Design review of a minibinder against a Reinekea thalattae protein-tyrosine-phosphatase

The binder covered a patch of the Reinekea thalattae protein-tyrosine-phosphatase where strands, loops and the C-terminal helix meet, mixing hydrophobic side chains with aspartates and exposed backbone. All structures and outcomes described here were computed, and none was measured.

Target sequence: MMKVLFVCLGNICRSPTAEAVLRQKLEQQSIHSVEVDSAGTAGYHIGNPPDERAIAAGKAKGYALSSLSARQLNVEDFNEFDLILAMDEANLRDIHHIQPKGSLATVAMASSFSEQSFINVADPYYGDAQGFYDVIQQCESIALGIIEHYKQDASR

Starting binder, 65 residues: QRDFSEAMSAFMRVIRANDDVDEAVEAAERALRESGVRGAQLAFIMYRLRRAYRRWRRRREERRQ

The two are predicted to dock like this:
Amino acid sequence: MMKVLFVCLGNICRSPTAEAVLRQKLEQQSIHSVEVDSAGTAGYHIGNPPDERAIAAGKAKGYALSSLSARQLNVEDFNEFDLILAMDEANLRDIHHIQPKGSLATVAMASSFSEQSFINVADPYYGDAQGFYDVIQQCESIALGIIEHYKQDASR
Amino acid sequence: QRDFSEAMSAFMRVIRANDDVDEAVEAAERALRESGVRGAQLAFIMYRLRRAYRRWRRRREERRQ
Repeated sequence: MMKVLFVCLGNICRSPTAEAVLRQKLEQQSIHSVEVDSAGTAGYHIGNPPDERAIAAGKAKGYALSSLSARQLNVEDFNEFDLILAMDEANLRDIHHIQPKGSLATVAMASSFSEQSFINVADPYYGDAQGFYDVIQQCESIALGIIEHYKQDASR
Repeated sequence: QRDFSEAMSAFMRVIRANDDVDEAVEAAERALRESGVRGAQLAFIMYRLRRAYRRWRRRREERRQ
């Protein structure tokens, strides 16, 4: 069982989108041995569903976000998850800042799994509707890369 | 693969010497980077390595009980 955690700032736009996209791709390929979750580096939105614009964009693309609820990254996540994936470089720095010594989770940029050249999944919160669709496209590329590496490992 | 075996060897050398997971991770990552391993491949090899180490440590603790 591999456990993947996507992390952004507020856990209402980017990381819940990444979670929903990877979960749907795993279901489409009948992969049941990977679990996905998301969290925020900040606690501004704890308990709230994803941003309505993220939910709408997700629904338009076939991804279910509306049942998700924001939570804050905590030290126990470093014992629970195998991969903790930052949506942007600021998220990565924040994750490293709270990471306990000797933790066994692998922390990396989510974009490292994409074949595309982007480094950051930009925060769409203050932008227009296109930003939310751009996040979905980037998350799809990330999810495919995660699945490809998982399948190669599982075939061993 | 040769990359995984080399990373694990570097990792376990440090674990056997001083049981320092953070230093062991650094040693394994350095070995991978020196072999040209980067990005997703680096991250996934480190995931496999940490998973193997976690199982090994759990079994060692069980034997001590």

The binder's third helix lay across the patch, from the target's Ser112, Phe113 and His149, over Met2 and Asp153, to Asp82 and Leu104. Its second helix reached the target loop at Lys101 and Gly102. Each mutant was made from the baseline, the best design so far, and compared with it. All mutations were in the binder.

A40M+Y47F changed two third-helix residues. Ala40 lay against target Phe113 and His149 and shared a backbone hydrogen bond with Ser112, while Tyr47 touched target Met2 and Asp82. The mutant was predicted to bind far worse. The model could not place it reliably. Crowding at position 40 was plausible, but the lost tyrosine hydroxyl could also have mattered.

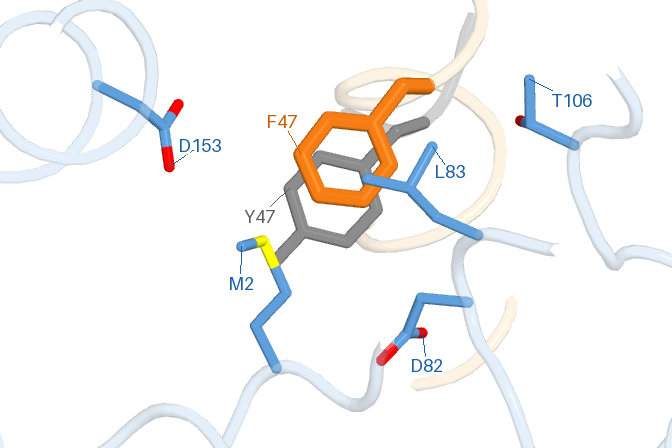
Y47F near target Met2, Asp82 and Leu83, with the old side chain gray, the new one orange and target residues blue. These views use one predicted model apiece and draw its polar contacts as dashes; the discussion ignores those that don't recur across predictions.

V21P+Q41F altered second-helix Val21, which rested on target Gly102, and third-helix Gln41, which grazed target His149. By the model, this mutant was less likely to bind. Phe41 leaned on His149, but Pro21 kept no consistent contact. Proline may have disturbed its helix, though the two effects were not separated.

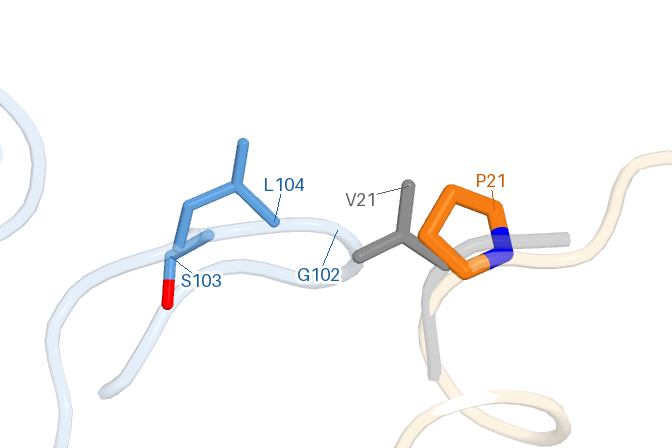
V21P beside target Gly102, Ser103 and Leu104.

F44Y added a hydroxyl to a third-helix ring that sat among target Met2, His149, Tyr150 and Asp153. Predicted binding was worse. Tyr44 kept only His149 and Asp153, and binder Arg48 lost its packing against Asp153. The hydroxyl probably suited the hydrophobic part of this site poorly.

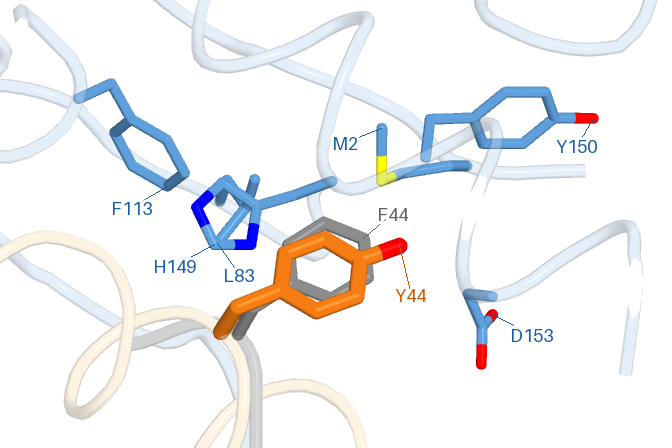
F44Y among target Met2, His149, Tyr150 and Asp153.

R50H replaced a third-helix arginine lying along target Leu104 and Ala105. The mutant was predicted to bind better and became the baseline. His50 touched Leu104 and Thr106, hydrogen bonding to the backbone of the former and to the latter. A compact ring may have made these bonds with less loss of freedom than a long arginine would.

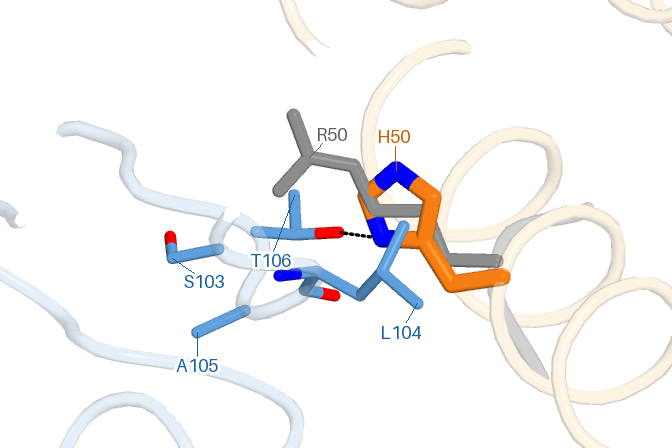
R50H beside target Leu104, Ala105 and Thr106.

Q41E put a negative charge where Gln41 brushed target His149. Predicted binding was about the same, and the baseline stayed. Glu41 was equally peripheral, which probably explained the indifference.

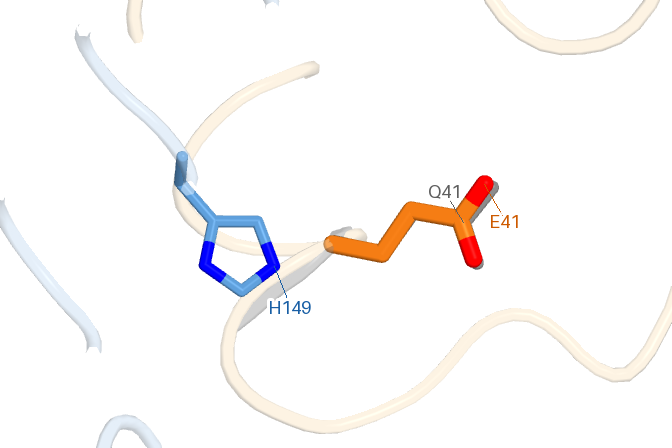
Q41E near target His149.

A40E+F44I changed Ala40, against target Phe113 and His149, and Phe44, which in this baseline reached target Met2, Leu83, Phe113, His149, Tyr150 and Asp153. The model rated it far less likely to bind. No dependable pose emerged. Either a bulky charge at 40 or a shorter, branched side chain at 44 could have been responsible.

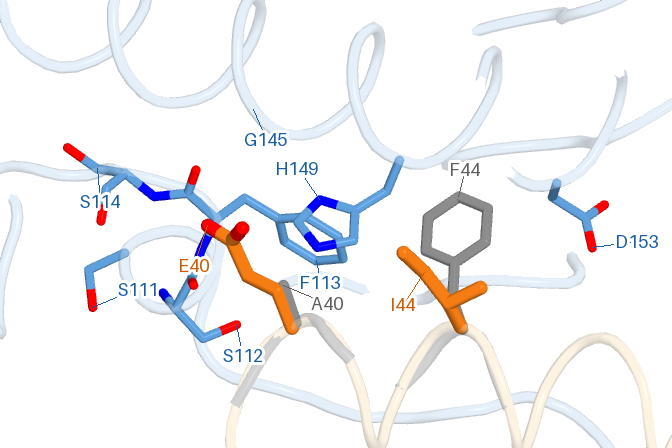
A40E+F44I laid onto the earlier design's pose, near target Ser112, Phe113, His149 and Asp153.

A40Q changed only the alanine facing target Phe113 and His149. It was predicted to bind far worse. Again the binder had no reliable placement, suggesting that the helix passed too close to the target here to admit a long side chain.

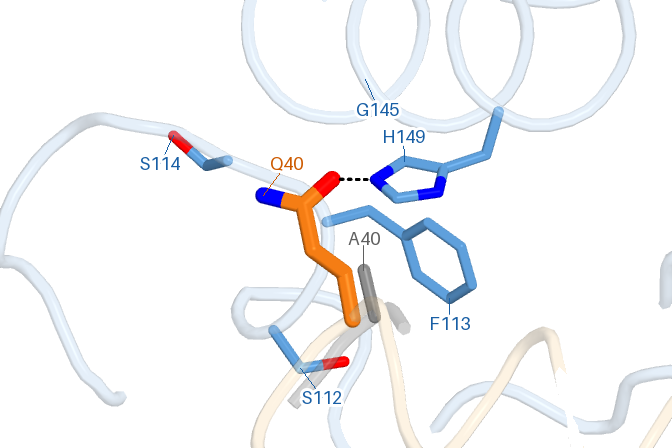
A40Q near target Ser112, Phe113 and His149.

R54V replaced a third-helix arginine that formed a salt bridge with target Asp82, lay against Leu104 and hydrogen bonded to its backbone. The mutant was less likely to bind, by the model. Val54 only skimmed Leu104, apparently lacking the reach and charge for the polar interactions.

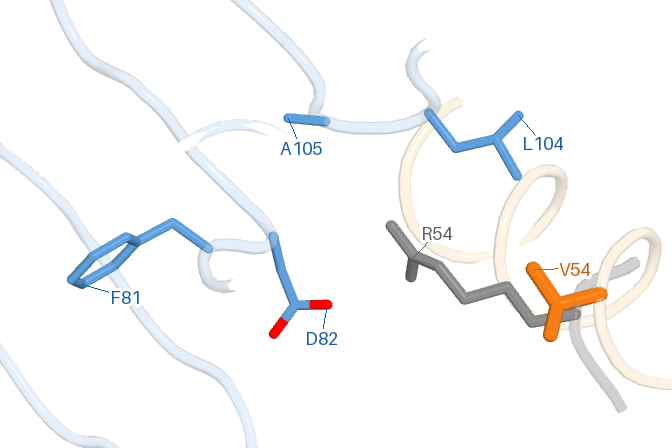
R54V near target Asp82 and Leu104.

F44H+R57N changed Phe44, in its site around target Met2, Phe113 and Tyr150, and third-helix Arg57, which had no lasting target contact. Binding was predicted to be far worse. The pose became uncertain. A polar ring among hydrophobic neighbors was the likelier cause, although it was not tested alone.

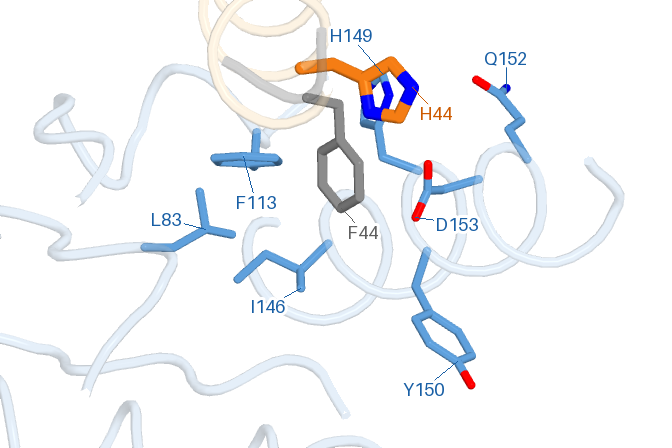
F44H near target Leu83, Phe113, His149 and Tyr150.

A40G removed the methyl group that touched target Phe113 and His149. The model judged this mutant more likely to bind, and it was carried forward. Gly40 made the backbone hydrogen bond with target Ser112 that Ala40 had shown at the start but lacked in the latest baseline. Binder Tyr47 also gained a backbone hydrogen bond with target Thr106. Glycine probably let the helix settle closer, consistent with the results for larger residues.

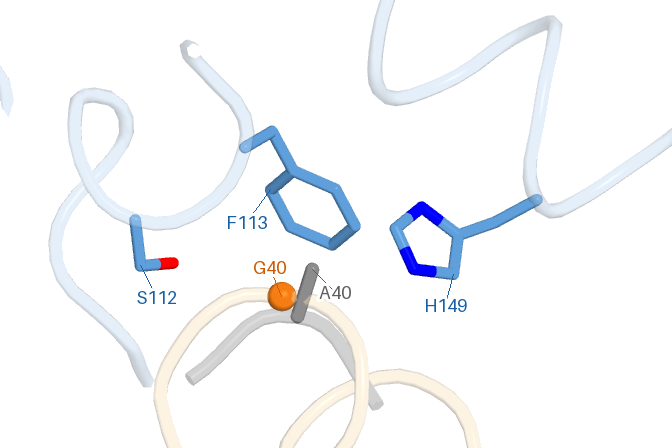
A40G beside target Ser112, Phe113 and His149.

D22N+R54M neutralized two charges. Second-helix Asp22 touched target Lys101 and hydrogen bonded to the Gly102 backbone, while Arg54 paired with target Asp82 and lay on Leu104. The pair was predicted to bind far worse. Asn22 kept its contacts and Met54 retained Leu104, but the salt bridge and Tyr47's bond to Thr106 disappeared. Losing the bridge fitted the R54V result, though removing a negative charge near Lys101 may have contributed.

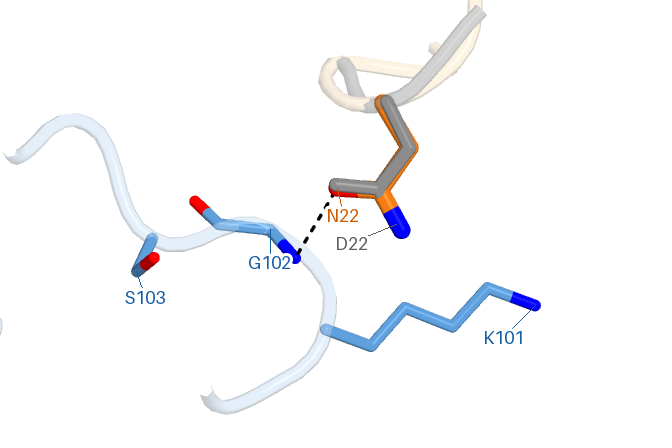
D22N beside target Lys101 and Gly102.

A43G+H50R trimmed third-helix Ala43, which touched target Phe113, and restored arginine where His50 bonded to target Leu104 and Thr106. This mutant was far less likely to bind, by the model. Gly43 left Phe113 and only grazed target Leu83 and Thr106, and Tyr47 lost its bond to Thr106. Arg50 made both of histidine's hydrogen bonds, so those alone could not explain histidine's earlier advantage. Lost packing, a looser helix and arginine's flexibility were all possible causes.

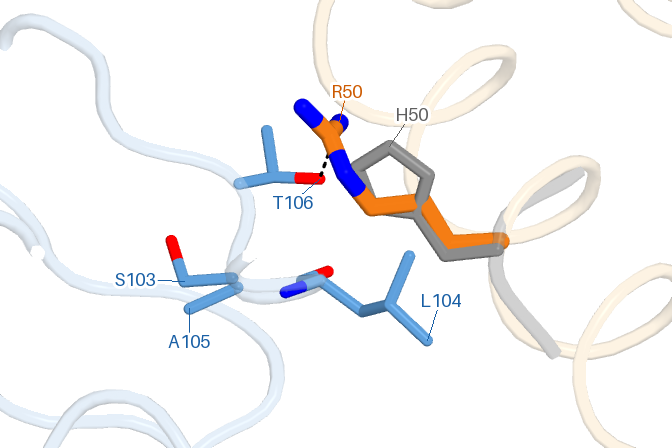
H50R beside target Leu104, Ala105 and Thr106.

F44M put a flexible chain in place of the ring touching target Met2, His149, Tyr150 and Asp153. Predicted binding was essentially unchanged, and the baseline was retained. Met44 traded Tyr150 for Phe113, while binder Tyr47 lost its bond to Thr106 and binder Arg51 its salt bridge with Asp153. Methionine seemed long and hydrophobic enough to stand in for the ring.

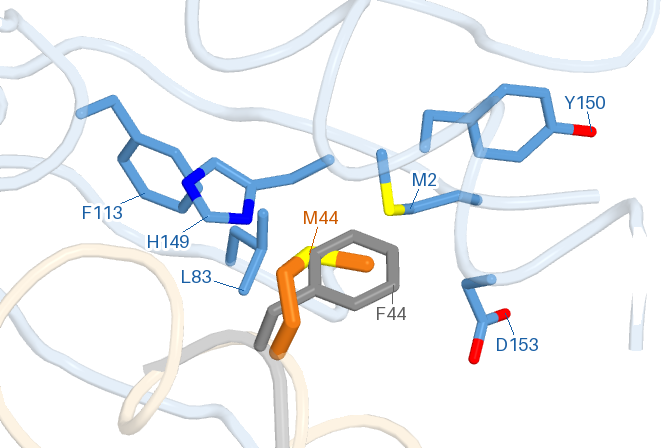
F44M among target Met2, Phe113, His149 and Asp153.

G39S added a side chain in the loop before the third helix, where Gly39 lightly touched target Ser112. The mutant was predicted to bind worse. Ser39 made fuller contact with Ser112, so the contacts did not explain the result. The turn may have favored glycine's backbone freedom.

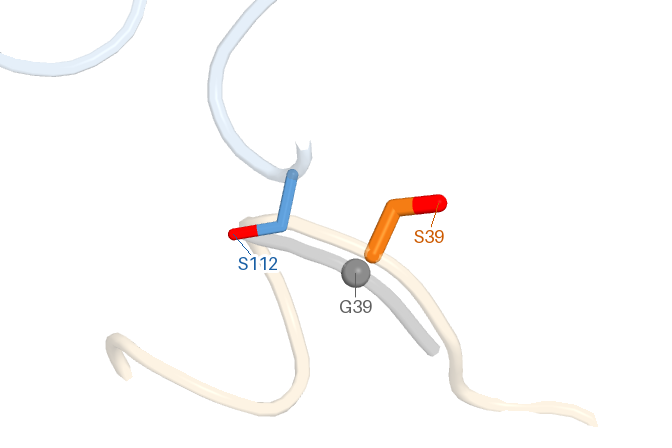
G39S beside target Ser112.

Q41N+R48S shortened Gln41, which had a backbone hydrogen bond with target His149, and third-helix Arg48, which formed a salt bridge with target Asp153 close to the like-charged Arg156. The model found it less likely to bind. Asn41 added a hydrogen bond to His149, but Ser48 scarcely reached Asp153. The lost bridge probably outweighed that gain and any relief from repulsion.

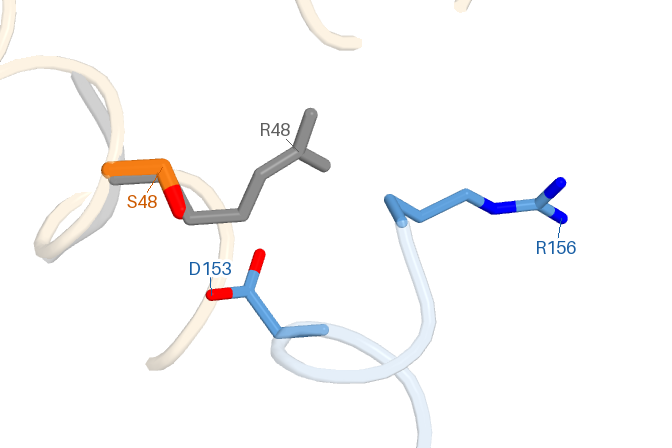
R48S near target Asp153 and Arg156.

F44L substituted leucine for the ring contacting target Met2, His149, Tyr150 and Asp153. Its predicted binding was far worse. Leu44 touched only Phe113 and His149, and binder Arg51 lost its bridge to Asp153. Hydrophobicity alone seemed insufficient, since leucine missed Met2, which both phenylalanine and methionine reached.

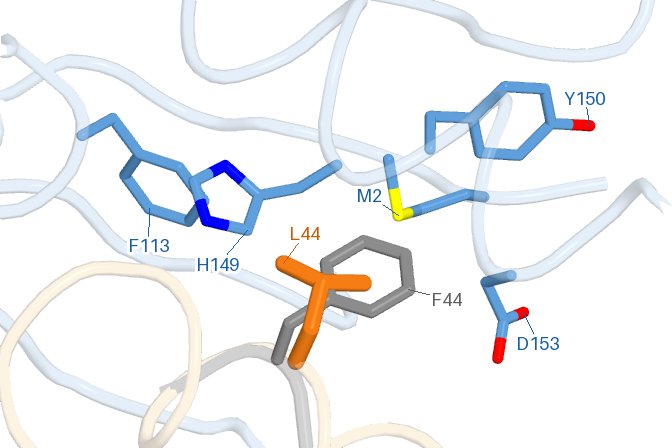
F44L near target Met2, Phe113 and His149.

F44A+I45T removed the same ring and changed neighboring Ile45, which made no regular target contact. The mutant was predicted to bind far worse. Ala44 retained only target His149, Thr45 stayed clear of the target, and binder Gln41 came to rest against His149. The vacated site was the probable cause, though threonine may also have weakened the helix.

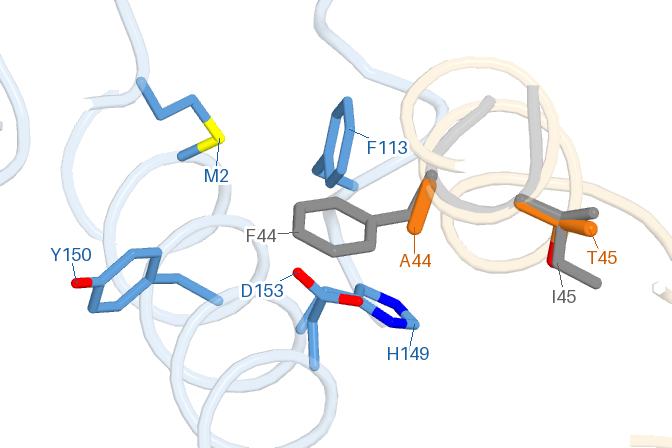
F44A+I45T near target Met2, His149 and Tyr150.

F44N+R57K changed Phe44, with its contacts to target Met2, His149, Tyr150 and Asp153, and Arg57, now brushing target Leu104. By the model, binding was far less likely. Asn44 kept only His149, and Lys57 had no stable contact. Binder Val21 gained contact with Leu104, while Tyr47 lost its bond to Thr106. A short polar residue presumably filled the site at 44 poorly, though it was not tested alone.

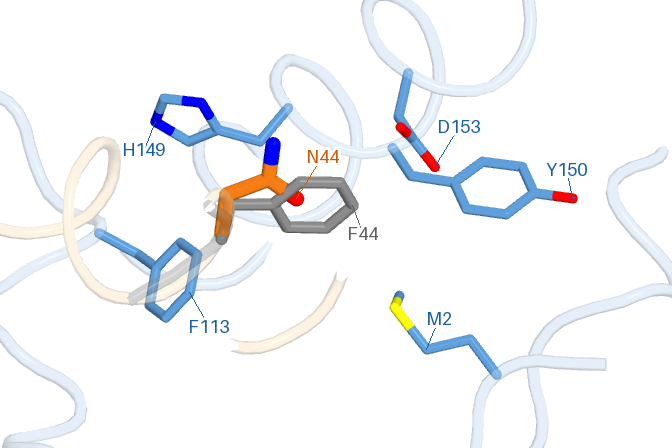
F44N near target Met2, His149 and Tyr150.

A43V+F44M enlarged Ala43, against target Phe113, and replaced Phe44 between target Met2, His149, Tyr150 and Asp153. The mutant was predicted to bind better and became the baseline. Val43 stayed on Phe113, and Met44 touched Met2, Phe113, His149 and Asp153. As with F44M alone, Tyr47's bond to Thr106 and Arg51's bridge to Asp153 were lost. Because that single mutation was neutral, the gain pointed to valine, at least alongside Met44, perhaps through a snugger fit against Phe113.

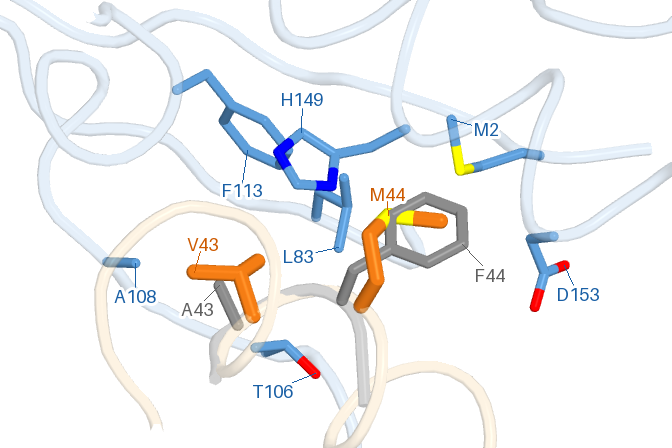
A43V+F44M among target Met2, Leu83, Phe113 and His149.

The best design carried A40G+A43V+F44M+R50H. It was predicted to bind far better than the start, with a confidently modelled interface.

Final binder: QRDFSEAMSAFMRVIRANDDVDEAVEAAERALRESGVRGGQLVMIMYRLHRAYRRWRRRREERRQ

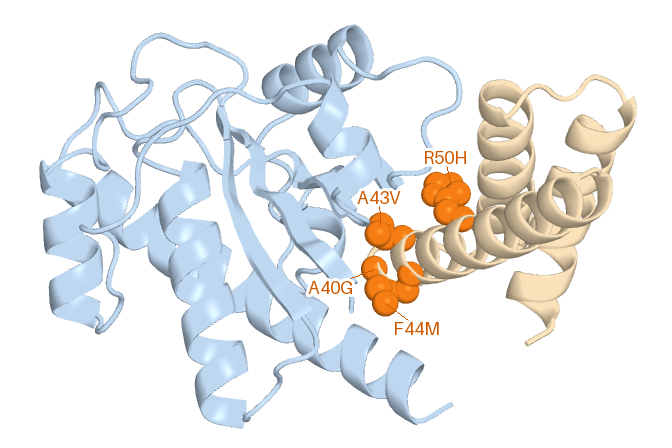
The final complex, with the target pale blue, the binder pale orange and side chains that differ from the start as orange spheres.

Against this target, the predictions favored a helix that approached Ser112 closely, with glycine at binder positions 39 and 40. They favored valine at 43 against target Phe113, paired with methionine at 44 reaching target Met2; phenylalanine served about as well at 44 when 43 was alanine. Further along, they favored histidine at 50 beside target Leu104 and Thr106, and arginines at 48 and 54 paired with target Asp153 and Asp82, the evidence being cleaner for 54. Binder Val21, Asp22, Tyr47 and Tyr53 remained in the interface but were never tested singly, and position 41 tolerated glutamate. The predictions argued against long side chains at 40, leucine or small or polar residues at 44, and giving up the salt bridges from 48 and 54.